Client: Which surface of the target, a DUF952 domain-containing protein from Propionibacteriaceae, does this minibinder cover?

Target: MNDFLPLWHIAHRADWEAALADGVYLHSTRGRTLGEEGFIHCSYPHQIGVVARTFYADDPEPLVILEIDRTKLGATKVRVESVEGVGYPHLYGPLPTAAVELMRALAFDEDGALMLGDPEDPATGEPPVEDDPIKEMFSAGS

Starting binder: SVSPDYQILLSYLVEQLGRQYGWSPERQRRSMALAMRLFLALEARGETRDVEAAYRRIHEALLAQ

Co-folded model of the target and the binder:
Amino acid sequence: MNDFLPLWHIAHRADWEAALADGVYLHSTRGRTLGEEGFIHCSYPHQIGVVARTFYADDPEPLVILEIDRTKLGATKVRVESVEGVGYPHLYGPLPTAAVELMRALAFDEDGALMLGDPEDPATGEPPVEDDPIKEMFSAGS
Amino acid sequence: SVSPDYQILLSYLVEQLGRQYGWSPERQRRSMALAMRLFLALEARGETRDVEAAYRRIHEALLAQ
């Protein structure tokens, strides 16, 4: 099991936004659900390009990458399984929305190269708020 | 040069460390350049087939700079 590499998943932004209301995300690769696939297909960062080009290059819907903290998956288990000779992480169960630490927009430029946006707060779509020790000091009294 | 796919991995590493340790934008740019040089050196030695191991070595080197 790869302890240092994060788990990434490409999602339609609209599907992610709907999942926030439910507290769980239940989609897999484009057009497939967890129920249909049996797992949510994920990748490591260096694998995201081949997944994006293979399955999403002609997808007109806005896309995001979900950056998943595997320690927050609850009962959902991770298995690394071979797809055409390459090991990919698969989630066997729902993805709790609280397990997604960051997201970023995914798009293709006019030459077909990947463009990844800056990190966004998964709940708001805005830049993530950095910790502020002074702000934390006053949070109980404000 | 480092392939675009592995540049994504190295970019993630530098972003994570920069956020964790409060690196300036200049420190992040220097760290990315170092990460890319280290990855090429490991690749030339045939030591990038275990991507996690290469990632850990670069992570450690960035913290030691």

Consultant: Binder helix 1 lies across a patch formed by target Pro6, Trp8, Pro45, His46 and Ile48, with salt bridges to target Arg53 and Arg104. Helix 3 covers the target's Phe4 and Leu5 loop. All structures and binding effects here come from prediction, not laboratory measurement. Each trial mutates the reference, the best design so far, initially the starting binder.

Client: Does p.Ile8Tyr + p.Glu15Asp + p.Glu52Asp hurt binding?

Consultant: Yes, predicted binding suffers greatly. Binder Ile8 sits against target Trp8, Pro45 and Ile48, Glu15 pairs with target Arg104, and Glu52 grazes the target's N-terminal loop. The variant has no reliable placement. Crowding by tyrosine or a shorter reach to the arginine could contribute.

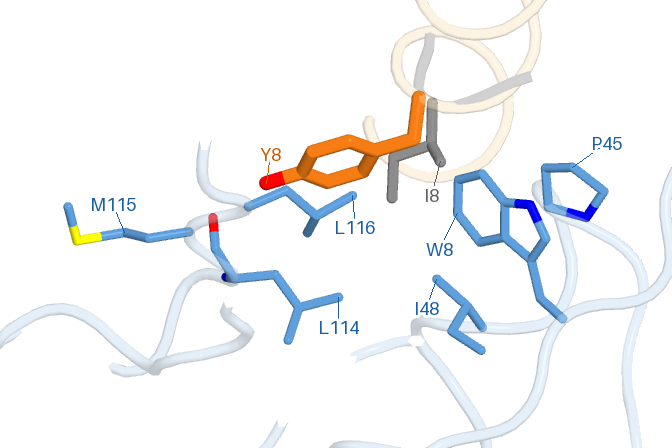
Binder p.Ile8Tyr overlaid on the reference pose, with the old side chain gray, the new orange, and target residues including Trp8, Pro45 and Ile48 blue. Throughout, dashed lines are the polar contacts of just the one model drawn; the description keeps to bonds found in a majority of the models.

Client: Is the effect of p.Tyr12Met on affinity positive, negative, or null?

Consultant: Strongly negative, as modelled. Binder Tyr12 rests on target Pro6 and Trp8, and with methionine the binding mode becomes uncertain. A flexible chain probably matches those rings less well than a flat aromatic does.

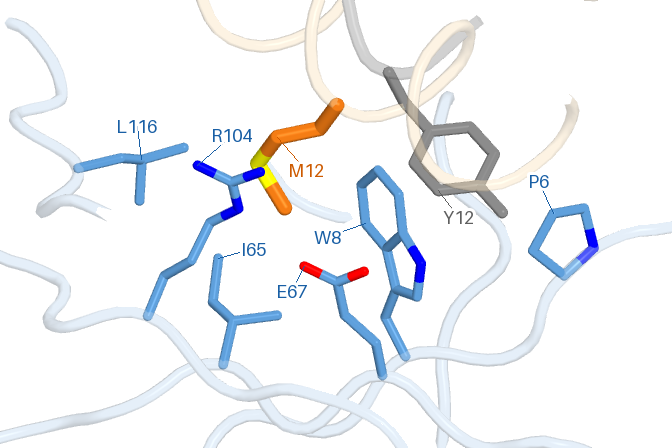
Binder p.Tyr12Met near target Pro6 and Trp8.

Client: Would p.Tyr12Arg outcompete the reference?

Consultant: No, it is predicted to lose heavily. No dependable complex emerges. Like methionine, arginine offers length without an aromatic ring, which the same target patch seems to prefer.

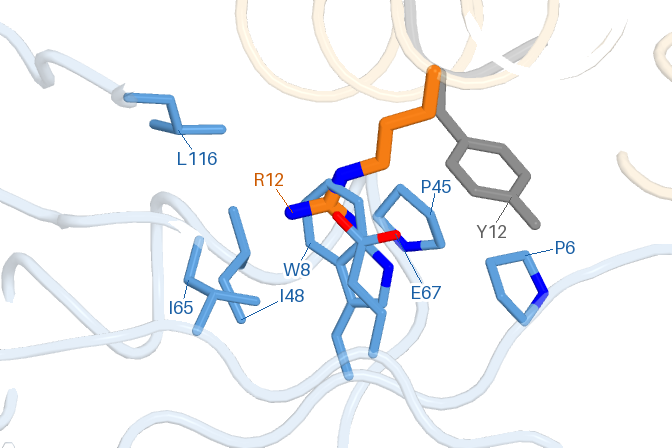
Binder p.Tyr12Arg overlaid near target Pro6, Trp8 and Glu67.

Client: Does p.Leu9Lys weaken binding?

Consultant: Yes, the predicted loss is large. Binder Leu9 touches target Pro45, while the lysine variant cannot be placed reliably. A charge is probably costly at this nonpolar contact.

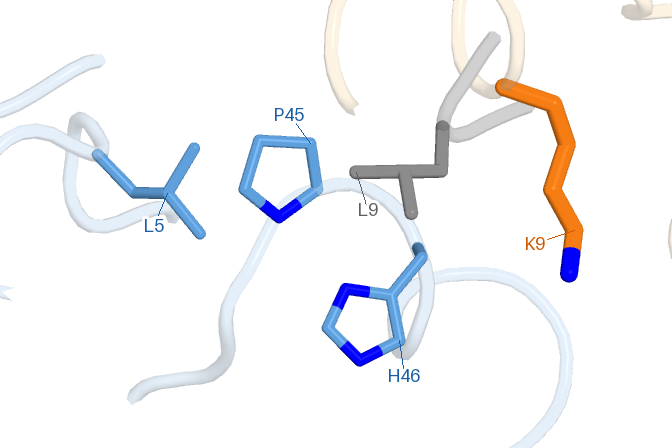
Binder p.Leu9Lys near target Leu5, Pro45 and His46.

Client: Is p.Asp5Asn positive, negative, or null for affinity?

Consultant: Sharply negative in the prediction. Binder Asp5 meets target His46 and forms a salt bridge with target Arg53. Asparagine keeps the size but removes the charge, which may matter, though the variant's uncertain placement leaves the cause open.

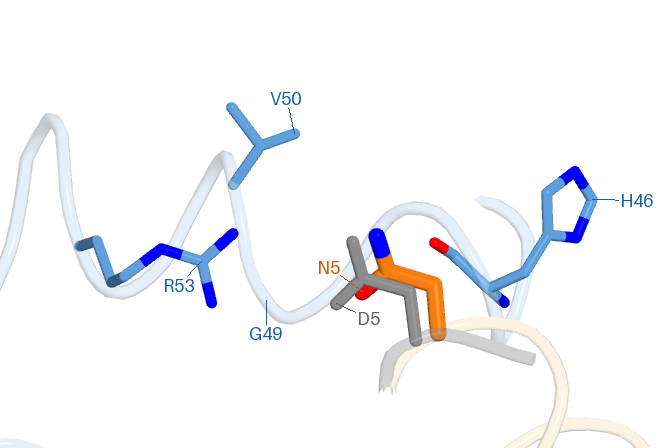
Binder p.Asp5Asn overlaid near target His46 and Arg53.

Client: Would p.Asp5Tyr + p.Tyr12Met + p.Gln16Met beat the reference?

Consultant: No, it is expected to fall far behind. Binder Gln16 only brushes target Leu102, but the other mutations remove the acid facing target Arg53 and the ring against target Trp8. No clear pose remains, as with p.Tyr12Met alone.

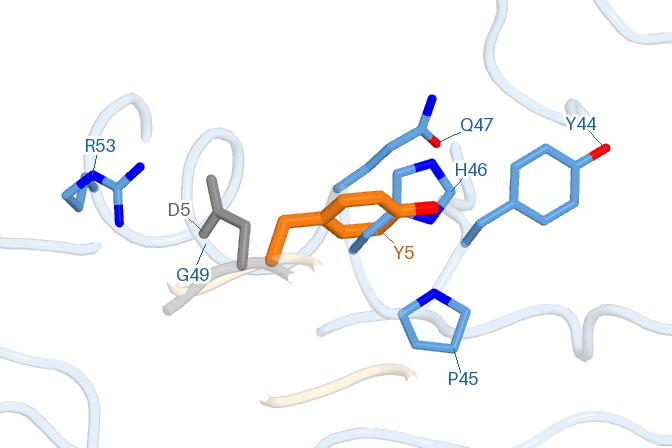
Binder p.Asp5Tyr overlaid near target His46 and Arg53.

Client: Does p.Asp5Glu + p.Leu9Tyr + p.Glu52Asp hurt binding?

Consultant: Yes, severely, according to the prediction. The new contacts are unresolved. Both binder acids keep their charge, so altered reach or tyrosine's bulk against target Pro45 may be responsible.

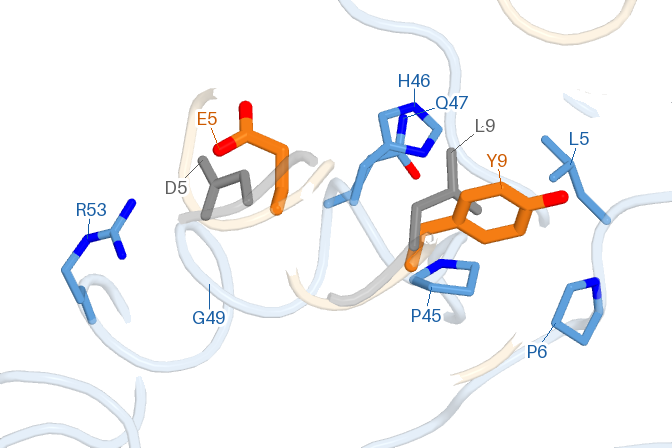
Binder p.Asp5Glu + p.Leu9Tyr overlaid near target Pro45, His46 and Arg53.

Client: Which way does p.Tyr12Leu + p.Val51His + p.His59Tyr move affinity, if at all?

Consultant: Steeply down, as computed. The binder loses its ring against target Trp8 and puts a larger, polar residue where Val51 meets target His46. Binder His59 has no steady contact to lose. The pose is unreliable, and the effects cannot be separated.

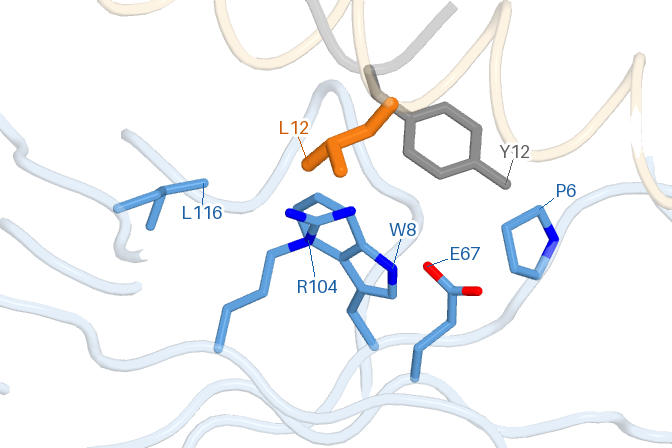
Binder p.Tyr12Leu near target Pro6 and Trp8.

Client: Would p.Pro25Arg outcompete the reference?

Consultant: Yes, it is predicted to, and it becomes the reference. Neither residue at this helix 2 position steadily touches the target. Elsewhere, binder Leu9 gains contact with target His46 while binder Asp5 loses it. Replacing proline may adjust the helix, but the contacts do not explain the gain.

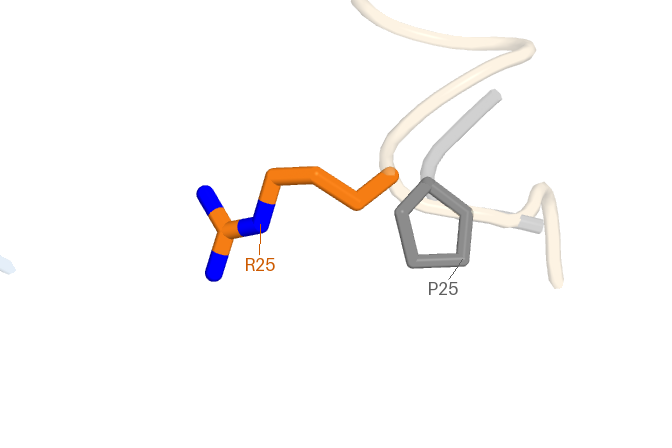
Binder p.Pro25Arg, with no target residue close enough to draw.

Client: Does adding p.Tyr12Asn + p.Glu15Lys + p.Tyr21Phe hurt binding?

Consultant: Yes, modelled binding is far worse. Binder Tyr12 now contacts target Pro6, Trp8 and Pro45, a span asparagine probably cannot cover, and Lys15 would face the like charge of target Arg104. Binder Tyr21 has no regular target partner. The variant finds no convincing fit.

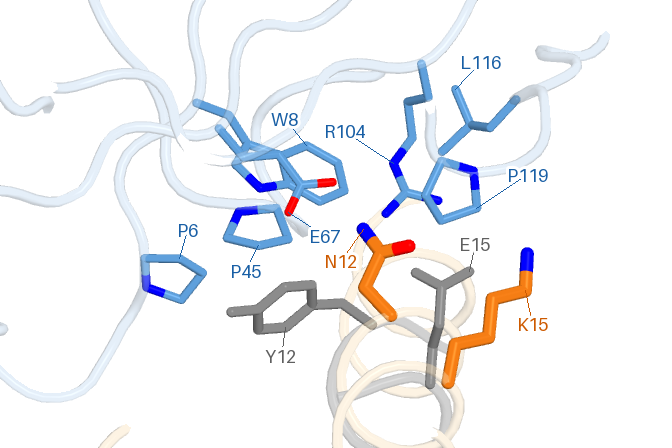
Binder p.Tyr12Asn + p.Glu15Lys overlaid near target Trp8 and Arg104.

Client: Is p.Glu52Asp alone positive, negative, or null?

Consultant: Essentially null in predicted affinity, so the reference stays. In it, binder Glu52 lies against the target loop, hydrogen bonding to the backbone of Asp3 and Phe4. The shorter aspartate bonds to the backbone of target Phe4 and Leu5 instead, apparently an even trade.

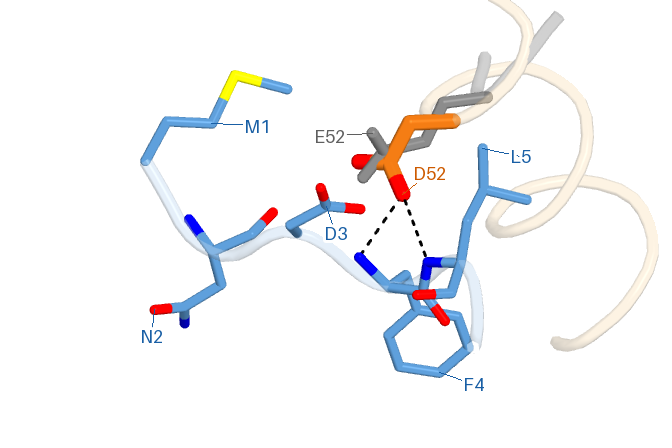
Binder p.Glu52Asp near target Asp3, Phe4 and Leu5.

Client: Would p.Asp5Glu + p.Ile8Val + p.Leu9Phe win against the reference?

Consultant: No, it is predicted to lose badly. Its placement is uncertain. Valine may underfill the space among target Trp8, Pro45, Ile48 and Leu116, phenylalanine may crowd target Pro45 and His46, and glutamate changes the reach toward target Arg53.

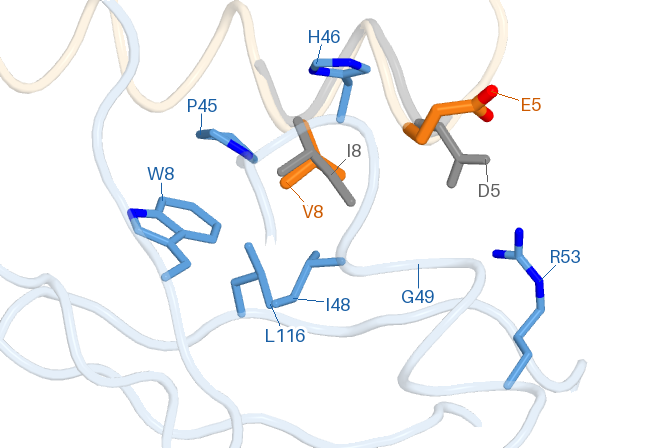
Binder p.Asp5Glu + p.Ile8Val overlaid near target Trp8, Ile48 and Arg53.

Client: Does p.Asp5Gly + p.Ile8Lys + p.Glu15His impair binding?

Consultant: Yes, the computed drop is large. Both salt-bridging acids go, and no trustworthy pose remains. Lysine would also enter the hydrophobic site of binder Ile8, and glycine could loosen helix 1.

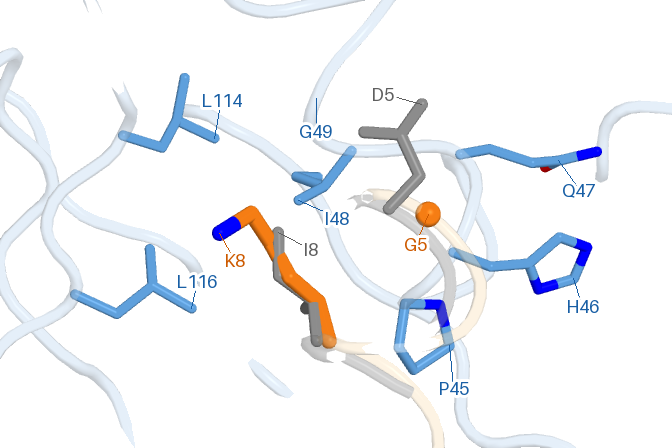
Binder p.Asp5Gly + p.Ile8Lys overlaid near target Pro45, His46 and Ile48.

Client: Is p.Phe39Trp + p.Leu42Phe + p.Glu52Asp positive, negative, or null?

Consultant: Positive for predicted affinity, and all three carry forward. Binder Asp52 again bonds to the loop backbone. Binder Asp5, Val51 and Tyr55 gain contacts with target His46, Leu5 and Pro6, respectively. Asp5 also loses its salt bridge, so that pairing appears dispensable here. Positions 39 and 42 in helix 2 make no steady target contact before or after. Since p.Glu52Asp alone is neutral, the larger aromatics may help through the binder's own packing, perhaps together with it.

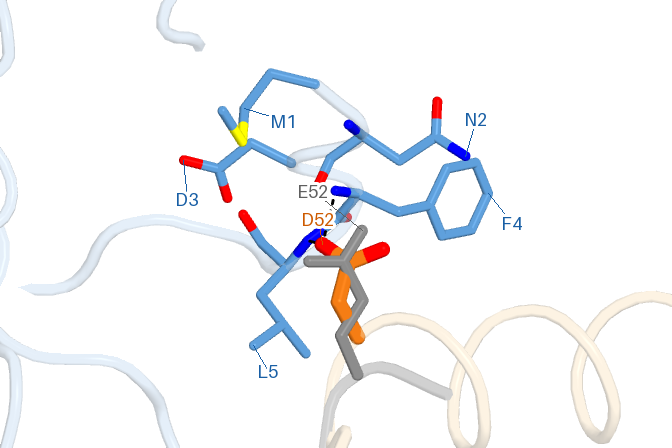
Binder p.Glu52Asp near target Asn2, Phe4 and Leu5.

Client: Would p.Asp52Ser outcompete this reference?

Consultant: Yes, the prediction favors it, making it the new reference. Serine keeps the contact with target Leu5 but gives up those with target Asn2 and Phe4, along with the backbone hydrogen bonds. A small neutral residue may cost less to shield from water than either acid, though the contacts alone do not account for the gain.

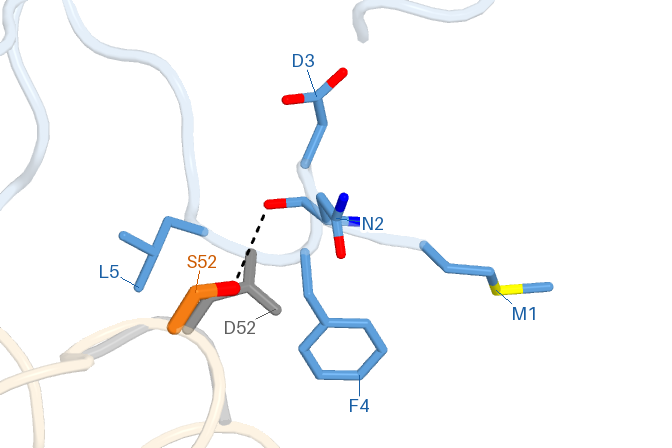
Binder p.Asp52Ser near target Asn2, Phe4 and Leu5.

Client: Does p.Ile8Lys + p.Tyr12Glu + p.Tyr55Phe hurt binding?

Consultant: Yes, expected binding falls drastically. Binder Tyr12 now also hydrogen bonds to target Glu67, which glutamate could repel, and lysine would face nonpolar residues. Binder position 55, against target Phe4, Leu5 and Pro6, loses only a hydroxyl. With no reliable complex, each mutation's share is unknown.

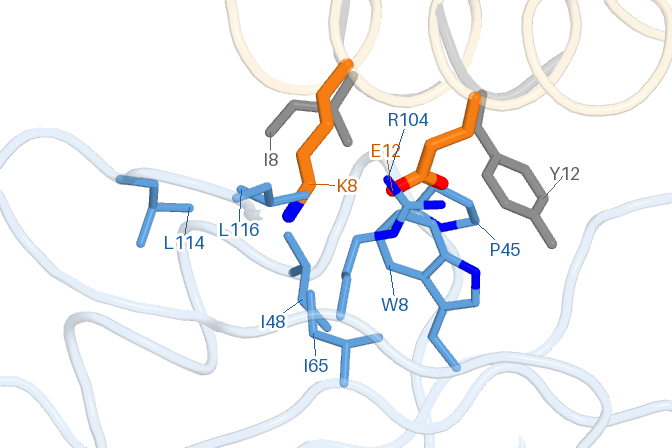
Binder p.Ile8Lys + p.Tyr12Glu overlaid near target Trp8, Pro45 and Ile48.

Client: Is p.Leu9Lys positive, negative, or null on this reference?

Consultant: Strongly negative again, as predicted. Binder Leu9 now lies against target Leu5 and Pro45, and lysine leaves the pose undefined. The same result on two backgrounds suggests this site favors a nonpolar side chain.

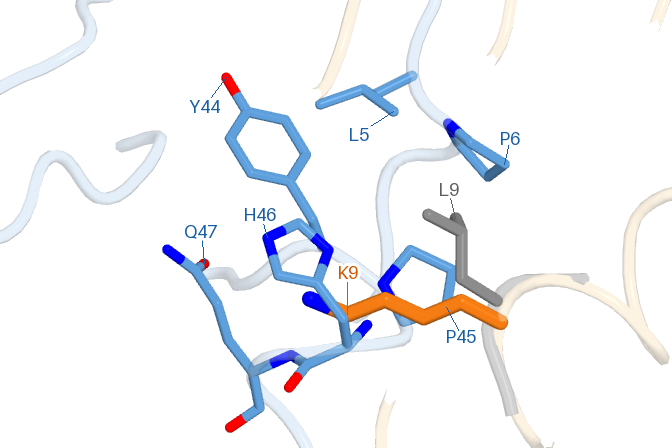
Binder p.Leu9Lys overlaid near target Leu5 and Pro45.

Client: Which design ranks best overall?

Consultant: The one carrying p.Pro25Arg + p.Phe39Trp + p.Leu42Phe + p.Glu52Ser. Its predicted binding is far better than the start's, with a confidently modelled interface.

Final binder: SVSPDYQILLSYLVEQLGRQYGWSRERQRRSMALAMRLWLAFEARGETRDVSAAYRRIHEALLAQ

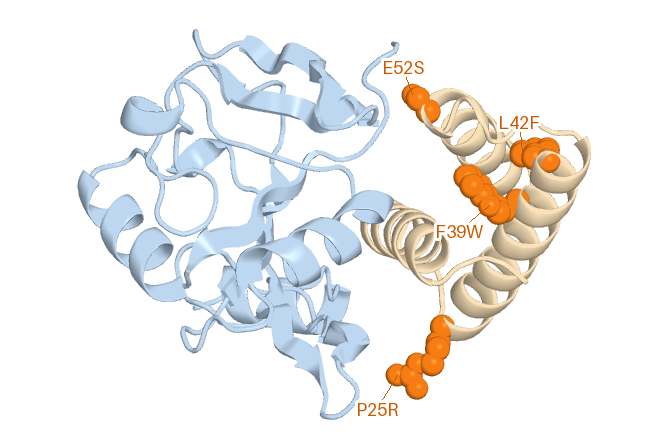
The final complex, with the target pale blue, the binder pale orange and side chains that differ from the start as orange spheres.

Client: What does this target want from a binder?

Consultant: On helix 1, the predictions favor aromatic Tyr12 against target Pro6, Trp8 and Glu67, nonpolar Leu9 against target Leu5 and Pro45, and Asp5 beside target His46. Single mutations support all three. Hydrophobic Ile8 by target Trp8 and Ile48 and acidic Glu15 opposite target Arg104 also look worth keeping, though they change only in combinations.

On helix 3, the favored design covers target Phe4 and Leu5 with Val51, Tyr55, Arg56 and His59, plus a small, neutral Ser52. Away from the interface, the predictions favor binder Arg25 and, less certainly, Trp39 with Phe42. They argue against putting charge on the hydrophobic face of helix 1, removing the Tyr12 ring or neutralizing Asp5.